# Mutating a nanobody against a Nocardioides anti-anti-sigma factor

Target, an anti-anti-sigma factor from Nocardioides: MTTSVHTLSDVGATGDADGATIRLVGSFDARCTAEVRDALHALLAEHRTVVVDLAEVHGVDLTALRVLAAASHQAQREGHHVVLRGCGPAVRRLLHLSHLIRAVEVERVAVPA

Starting nanobody, numbered sequentially along the chain: EVQLLESGGGEVQPGGSLRLSCAASGSTFIVLTESWYRQAPGKQREWVSTIDPDGNTYYAESVKGRFTISRDNAKNTLYLQMSSLRAEDTAVYYCARSLPNYPPSSRGFTYWGQGTLVTVKP

Predicted complex (target, then binder):
Amino acid sequence: MTTSVHTLSDVGATGDADGATIRLVGSFDARCTAEVRDALHALLAEHRTVVVDLAEVHGVDLTALRVLAAASHQAQREGHHVVLRGCGPAVRRLLHLSHLIRAVEVERVAVPA
Amino acid sequence: EVQLLESGGGEVQPGGSLRLSCAASGSTFIVLTESWYRQAPGKQREWVSTIDPDGNTYYAESVKGRFTISRDNAKNTLYLQMSSLRAEDTAVYYCARSLPNYPPSSRGFTYWGQGTLVTVKP
């Protein structure tokens, strides 16, 4: 096989054709910022939209959220999007308290009728 | 950060079996896909098998039915059970952790092990 690993795209993909999803787990704080920044940079180099799935994140601090906000701002300057999925109460509260809620894009969830 | 260390390689006769292990140490906050790759001397690295975070397994056609990938989450260890080994399976085998939509050899975020040699001799 001379092509890239299409099988990996098939097995891990949960996004649409133009996007990718990165899933975070545990405590999203200053200890993980370099790792997350590097992963976002890699995905944004090849995708217009990167979804950051925070549904399994149970802790968060301001330093980590600022990394997401900076990545979102940089992406917008280049015509790309970083979208947050699964923001729980702790993440939403800190985004509001830090005034970063307007600096990020939050995925809209359809509310059942 | 995650460090990966393969073990279990060695010399084996055709038709024989080996089990490779990939022990992970350190921690990551990103959900990653785990894979085995191999590289024979003078050849390009090729994909062998993948297990995704949900436990689904995938195999290159050349190894399907002979190799089984598995994971022990308690030991943070990835396995490759190899059976019915052939001369063409001789290679250095690498484990990798990468983003689900990215091959480990592409641009981007990947953790690689150091490799373990498997030699299949007549």
């Amino acid at each position: 096989m001379t092509t890239s690993v299409h099988t990996l795209s098939d097995v891990g993909a949960t996004g649409d054709a133009d996007g990718a999803t990165i899933r975070l787990v545990g405590s999203f704080d200053a200890r993980c910022t370099a790792e997350v920044r590097d992963a976002l940079h890699a995905l944004l180099a090849e995708h217009r939209t990167v979804v950051v799935d925070l549904a399994e994140v149970h802790g968060v601090d301001l330093t980590a959220l600022r990394v997401l906000a900076a990545a979102s701002h940089q992406a917008q300057r280049e015509g790309h999007h970083v979208v947050l999925r699964g923001c729980g109460p702790a993440v939403r509260r800190l985004l509001h308290l830090s005034h970063l809620i307007r600096a990020v894009e939050v995925e809209r969830v359809a509310v059942p009728a | 950060e995650v460090q990966l260390l393969e073990s279990g390689g060695g010399e084996v006769q055709p038709g024989g079996s080996l089990r490779l292990s990939c022990a992970a140490s350190g921690s990551t906050f990103i959900v990653l896909t785990e894979s085995w790759y191999r590289q024979a001397p003078g050849k390009q690295r090729e994909w062998v098998s993948t297990i995704d975070p949900d436990g689904n397994t995938y195999y290159a056609e050349s190894v399907k039915g002979r190799f089984t990938i598995s994971r022990d989450n308690a030991k943070n260890t990835l396995y490759l059970q190899m059976s019915s080994l052939r001369a063409e399976d001789t290679a250095v085998y690498y484990c990798a952790r990468s983003l689900p939509n990215y091959p480990p050899s592409s641009r981007g975020f990947t953790y690689w092990g150091q490799g373990t040699l498997v030699t299949v001799k007549p």

All structures and binding changes are computed rather than measured, and reflect how a prediction model builds and rates each variant's interface.

## Mutant 1: N101F, Y102W, P103I

The predicted effect of N101F, Y102W and P103I on binding is strongly unfavorable. In the starting CDR3, N101 rests on target A13, Y102 lies against target L43 and H47, and P103 grazes target L8. With larger side chains at all three positions, the nanobody has no reliable placement. Crowding is plausible, but no single mutation can be blamed. The starting sequence remains the working design.

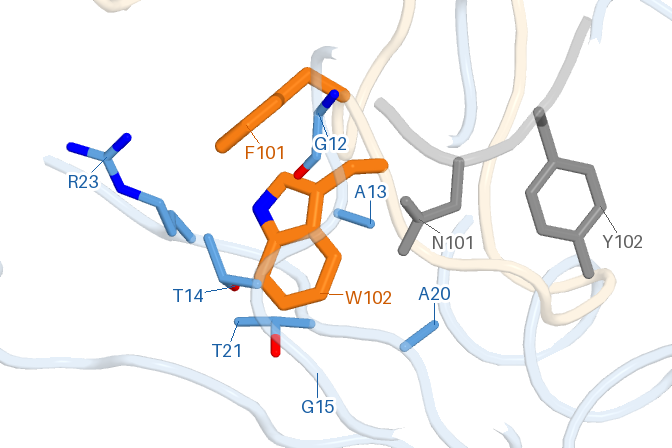
Y102W and N101F laid onto the earlier pose near target A13, A20 and R23, with old side chains gray, new ones orange and target residues blue. Each close-up shows one of several predicted models, with close polar atoms joined by dashes; a bond that most other predictions lack is treated as absent in the text.

## Mutant 2: I30Y, Y102V

Relative to the working design, I30Y with Y102V lowers predicted affinity. Binder I30, in CDR1, sits between a target strand (I22, L24) and helix (E35, V36). Tyrosine there trades V36 for target A39, while binder V102 keeps target L43 and exchanges H47 for A42.

The pose shifts, and new contacts, including a salt bridge from binder D54 to target R23, come with the loss of those from binder T28, F29 and F109 to target E35. That loss may explain the decline. Neither mutation is kept.

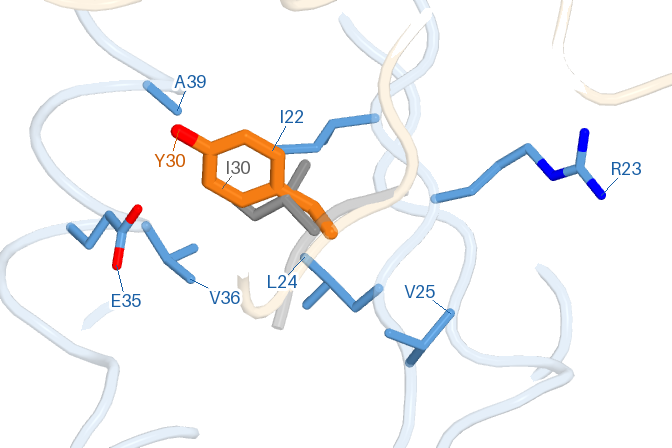
I30Y among target I22, L24, E35, V36 and A39.

## Mutant 3: L99E, Y102P

L99E with Y102P is predicted to weaken binding greatly. Binder L99, in CDR3, covers a nonpolar patch formed by target I22, A39 and L43, and binder Y102 also meets L43. The mutant cannot be placed with confidence. Glutamate would probably bury a charge on that patch, while proline removes the aromatic ring and restricts the loop. Both are dropped.

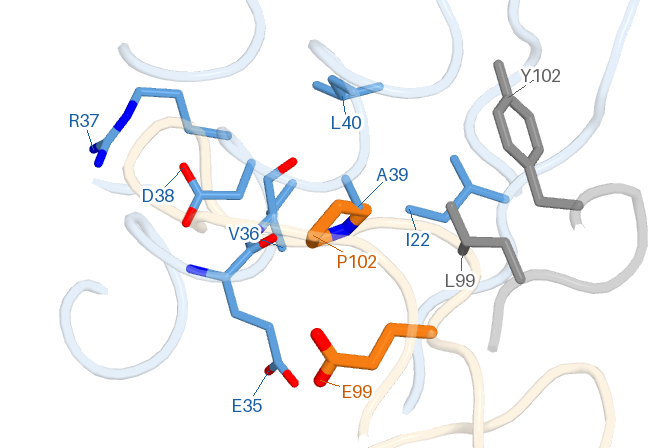
Y102P and L99E superimposed on the earlier pose, with target I22, E35, D38 and A39.

## Mutant 4: D52G, D54N, F109M

For D52G, D54N and F109M, the computed verdict on binding is very unfavorable. The two CDR2 aspartates have no stable target contact, whereas F109 in CDR3 lies along the target helix at E35, D38 and A39. No dependable pose emerges. Losing the flat ring is the most direct explanation, although an effect on CDR2 shape is also possible. The working design stands.

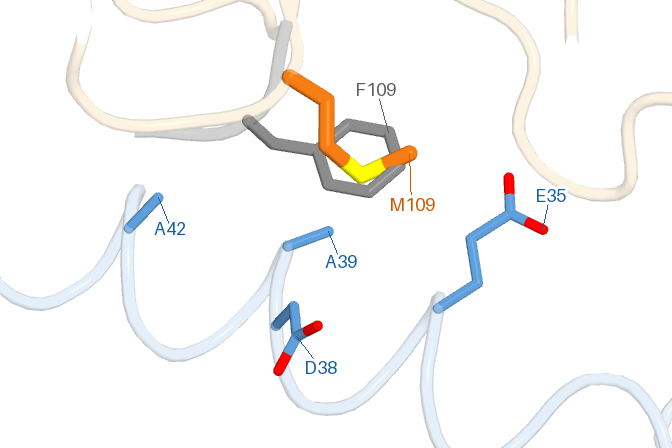
F109M beside target E35, D38, A39 and A42.

## Mutant 5: P100R, P103I, F109P

Against the working design, P100R, P103I and F109P sharply lower expected affinity. Binder P100 has no lasting contact and P103 only brushes target L8, but both prolines may shape CDR3. The mutant removes them along with the F109 ring that covers the target helix, and its position on the target becomes uncertain. Either loss could matter, and none of the mutations is retained.

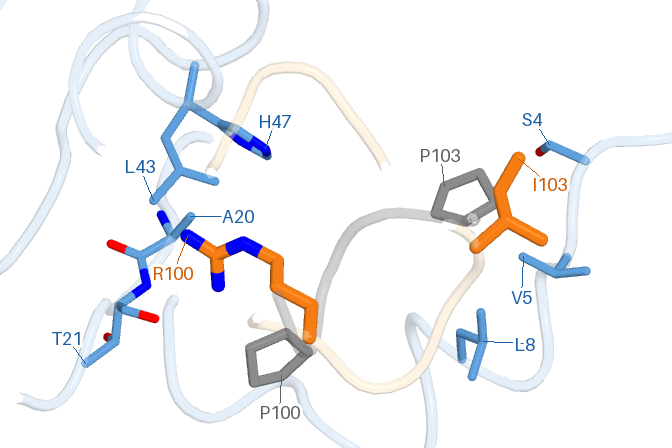
P103I and P100R laid onto the earlier pose near target L8, A20, L43 and H47.

## Mutant 6: N101G

N101G leaves predicted binding essentially unchanged. The asparagine's contact with target A13 disappears, and in a shifted pose the glycine only skims target L8 and S9. This CDR3 side chain therefore seems to contribute little. The working design keeps N101.

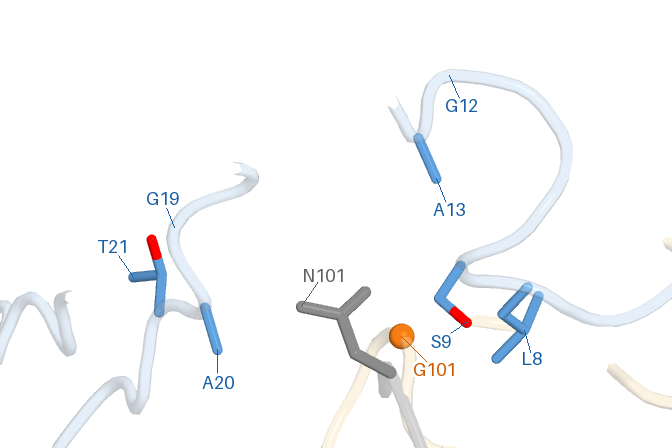
N101G with target L8, S9 and A13.

## Mutant 7: F29L, T33D, N101G

The predicted effect of F29L, T33D and N101G on binding is favorable. In CDR1, F29 contacts target R31 and C32. Leucine instead nestles among target L24, V25, F28 and C32, preserving the backbone hydrogen bond with V25 but not the one to target E35. As the pose shifts, binder L99 leaves target I22.

Binder position 33 has no stable contact before or after, and G101 only grazes target L8. A better fit of leucine in the nonpolar recess is thus a reasonable inference, though F29L is not tested alone. All three mutations enter the working design.

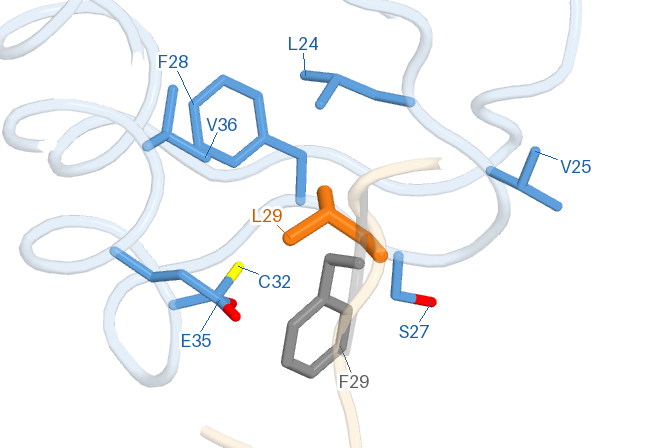
F29L among target L24, V25, F28 and C32.

## Mutant 8: I30Y, D54G, S106D

Compared with the updated working design, I30Y, D54G and S106D greatly reduce modelled affinity. Of the original residues, only binder I30 consistently touches the target, at I22, L24, E35 and V36. The mutant has no trustworthy pose. Tyrosine may be too bulky between strand and helix, but it still docks in mutant 2, so the other mutations or the changed background probably contribute. The set is discarded.

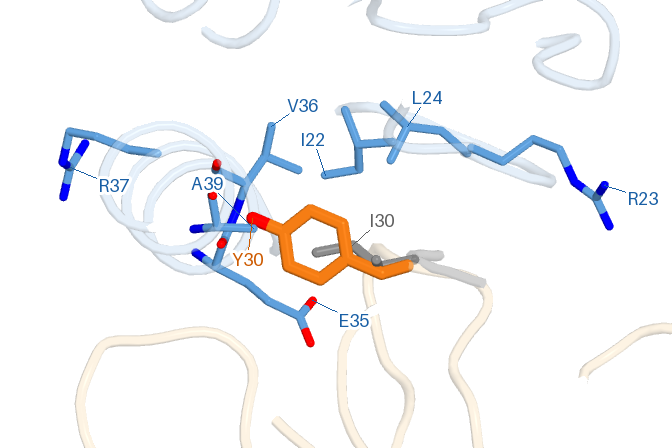
I30Y superimposed on the earlier pose, with target I22, L24, E35 and V36.

## Mutant 9: G101I

G101I is predicted to weaken binding severely. Binder G101 hardly touches target L8, yet isoleucine here leaves no credible bound pose, so lost contacts do not explain the result. Since asparagine and glycine perform alike, this part of CDR3 may need a backbone turn that both can adopt and a bulky, β-branched residue resists. Glycine stays.

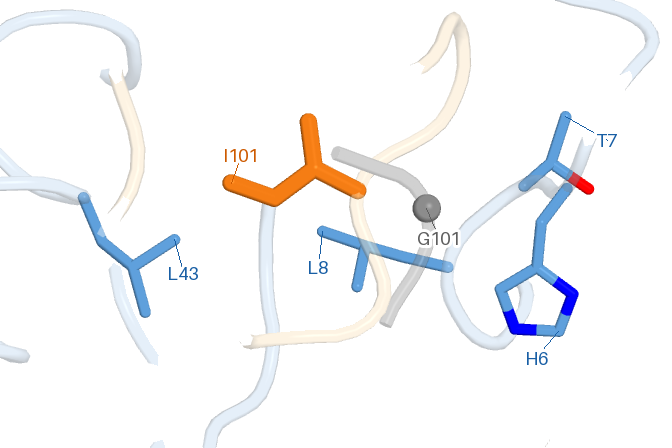
G101I laid onto the earlier pose near target H6, T7, L8 and L43.

## Mutant 10: I30W

For I30W, the computed call on binding is strongly unfavorable. Isoleucine fits among target I22, L24, E35 and V36, while the tryptophan mutant cannot be reliably positioned. This single mutation isolates binder position 30 and, in line with both tyrosine mutants, suggests that the groove poorly accommodates a large aromatic ring. I30 is retained.

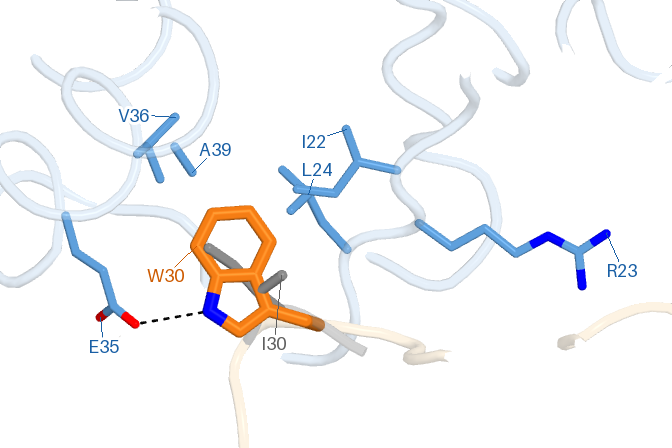
I30W with target I22, L24, E35, V36 and A39.

## Mutant 11: Y102L

With the working design as the baseline, Y102L raises predicted affinity. Binder Y102 lies against target L43 and H47 and, in this background, hydrogen-bonds to H47. Leucine gives up that bond and settles on the target helix at A42, L43 and E46.

In the shifted pose, binder L29 also reaches target V36, and binder L99 gains target I22 and A39. Leucine appears to suit the helix surface and let both loops seat more closely, outweighing the lost hydrogen bond. Y102L is carried forward.

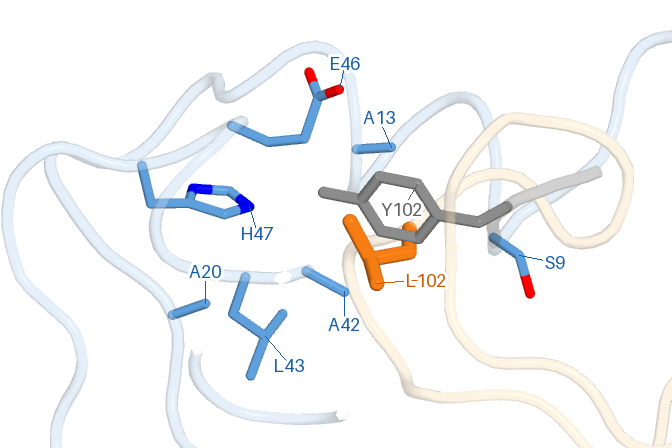
Y102L beside target A42, L43, E46 and H47.

## Mutant 12: T28N, L29I, Y111F

Together, T28N, L29I and Y111F weaken modelled binding. Binder T28 in CDR1 and Y111 in CDR3 both hydrogen-bond to target E35, and their replacements scarcely reach it. Binder I29 keeps the backbone bond with target V25 and most of the leucine's packing, exchanging target V36 for V25. Depriving the E35 carboxylate of both partners is the likeliest cause, although the mutations are not separated. None is kept.

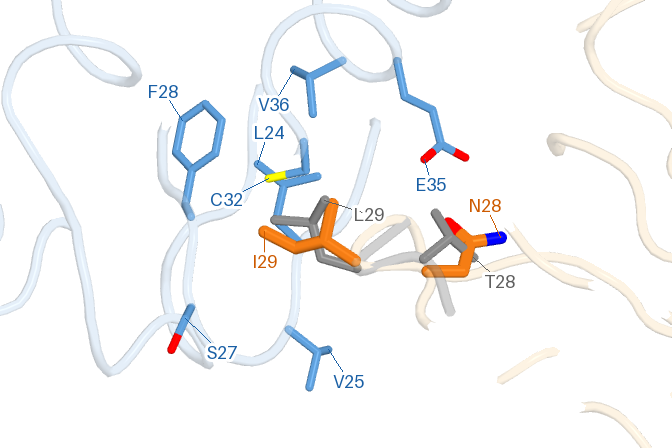
L29I and T28N with target L24, V25, F28, C32 and E35.

## Mutant 13: S105R

The predicted effect of S105R on binding is neutral. The pose shifts, but neither serine nor arginine at this CDR3 position holds a contact with the target. The side chain probably faces solvent, where extra length and charge matter little. The working design keeps S105.

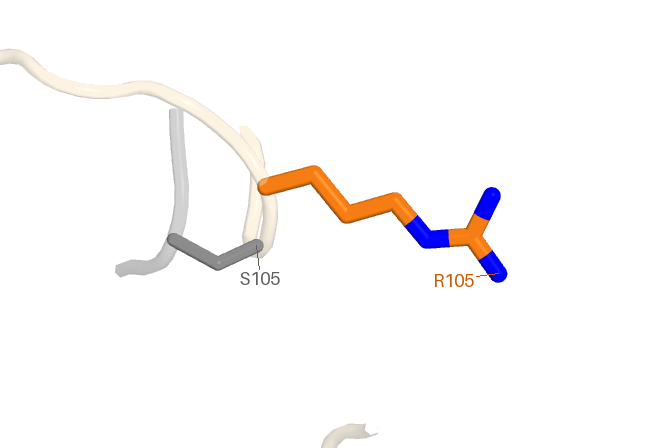
S105R, with no target residue near enough to be drawn.

## Mutant 14: T28Y, V31Q, D33L

Relative to the working design, T28Y, V31Q and D33L lower expected affinity. Two of these CDR1 mutations add contacts: Q31 keeps the backbone pairing with target R23 while gaining another hydrogen bond to it and touching target V25, and L33 reaches target L8 and A13. However, binder Y28 loses the hydrogen bond to target E35, and binder L29 slips off target V36. The added contacts apparently do not repay those losses, and the mutant is set aside.

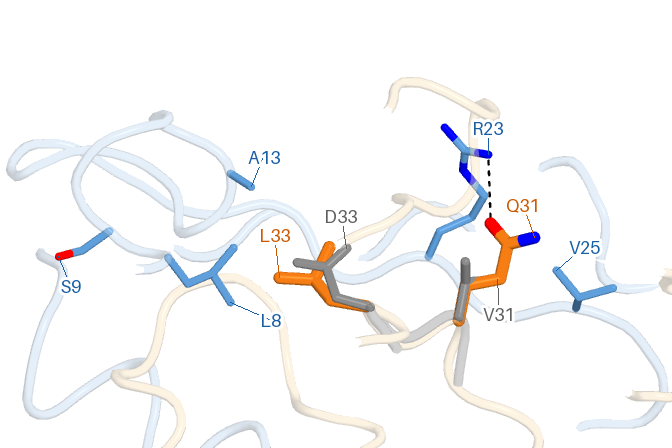
V31Q and D33L with target L8, A13, R23 and V25.

## Mutant 15: T28K

T28K leaves computed binding about the same. Lysine gives up the hydrogen bond to target E35 and only brushes target V25, and binder L29 loses target V36. In the shifted pose, however, binder S27 hydrogen-bonds to E35. This substitute partner may explain the contrast with mutants 12 and 14, where none appears. T28 stays in the working design.

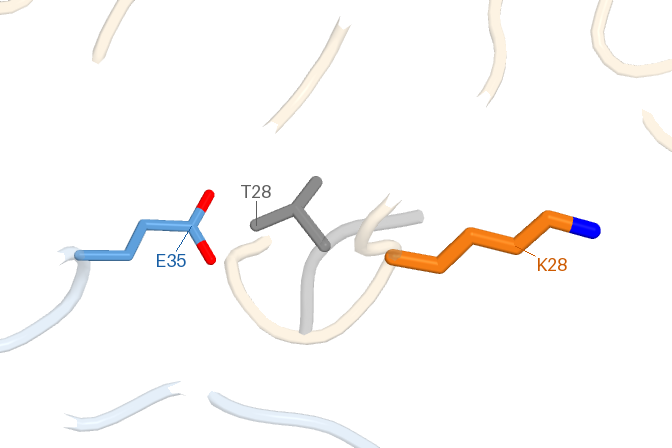
T28K with target E35.

## Mutant 16: L29V, L99Q

For L29V with L99Q, the predicted effect on binding is highly unfavorable. Binder V29 retains target L24, F28 and C32 and the backbone bond with V25, but no longer reaches V36. Binder Q99 abandons the nonpolar patch of target I22, A39 and L43 for a hydrogen bond to the backbone of target T21, and the nanobody adopts a different pose. As in mutant 3, a polar residue at 99 is suspect but not isolated. Both mutations are dropped.

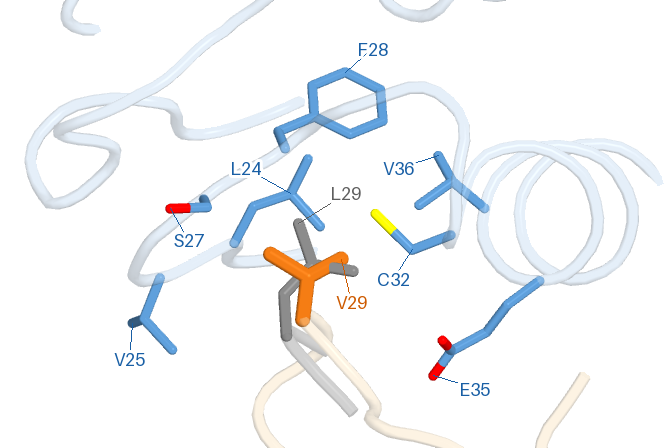
L29V among target L24, V25, F28, C32 and V36.

## Mutant 17: S98T, G108A

Against the working design, S98T with G108A raises predicted affinity. In CDR3, G108 only grazes target A42, whereas alanine rests against it. The pose shifts, bringing binder P103 onto target E46 and taking binder L99 off target I22. Neither serine nor threonine at 98 has a stable target contact. The alanine methyl plausibly fills a small gap, though T98 may help by shaping the loop. Both mutations are kept.

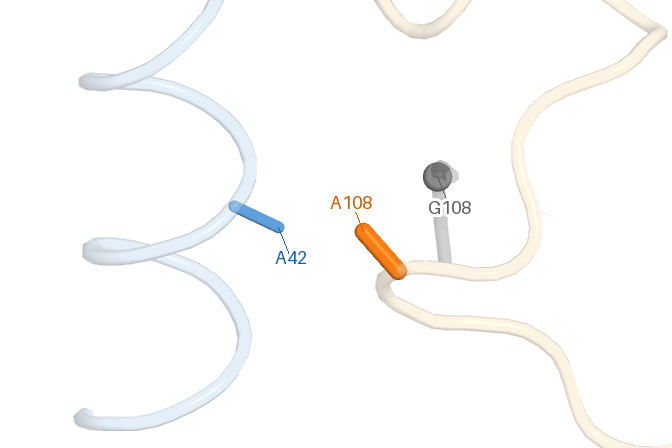
G108A beside target A42.

## The resulting design

The best design overall carries F29L, T33D, S98T, N101G, Y102L and G108A. It is predicted to bind far better than the starting nanobody, and its interface is modelled with confidence.

Final sequence: EVQLLESGGGEVQPGGSLRLSCAASGSTLIVLDESWYRQAPGKQREWVSTIDPDGNTYYAESVKGRFTISRDNAKNTLYLQMSSLRAEDTAVYYCARTLPGLPPSSRAFTYWGQGTLVTVKP

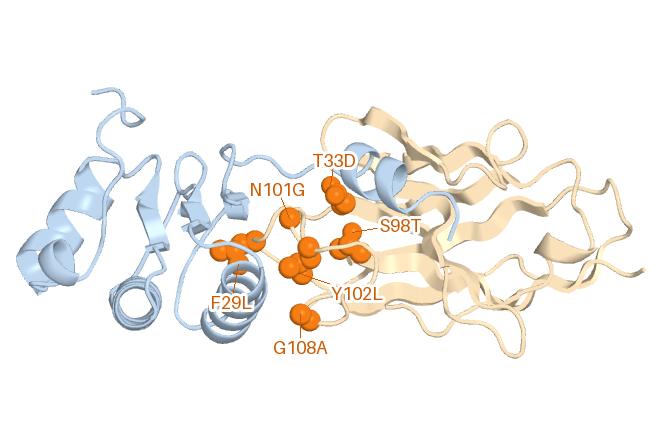
The whole final complex, with the target pale blue, the binder pale orange and side chains that differ from the start as orange spheres.

## What the target wants from a binder

In CDR1, the predictions favor medium-sized aliphatic side chains: leucine at 29 against target L24, F28, C32 and V36, and isoleucine at 30 between the target's strand and helix. Backbone hydrogen bonds from binder L29 and V31 to target V25 and R23 align this loop. Target E35 appears to need hydrogen-bond donors, supplied here by binder T28 and Y111.

In CDR3, they favor nonpolar cover along the target helix: binder L99 on target A39 and L43, leucine at 102 on target A42, L43 and E46, a small alanine at 108 on target A42, and the F109 ring over target E35, D38 and A39. Binder P103 adds packing on target E46, and the backbone of binder G101 hydrogen-bonds to target H47.

The clearest things to avoid in the binder are tryptophan at 30 and isoleucine at 101, each tested alone. Combined mutants also argue, less directly, against tyrosine at 30, polar or charged residues at 99, replacing F109 or the CDR3 prolines, and leaving target E35 without hydrogen-bond partners.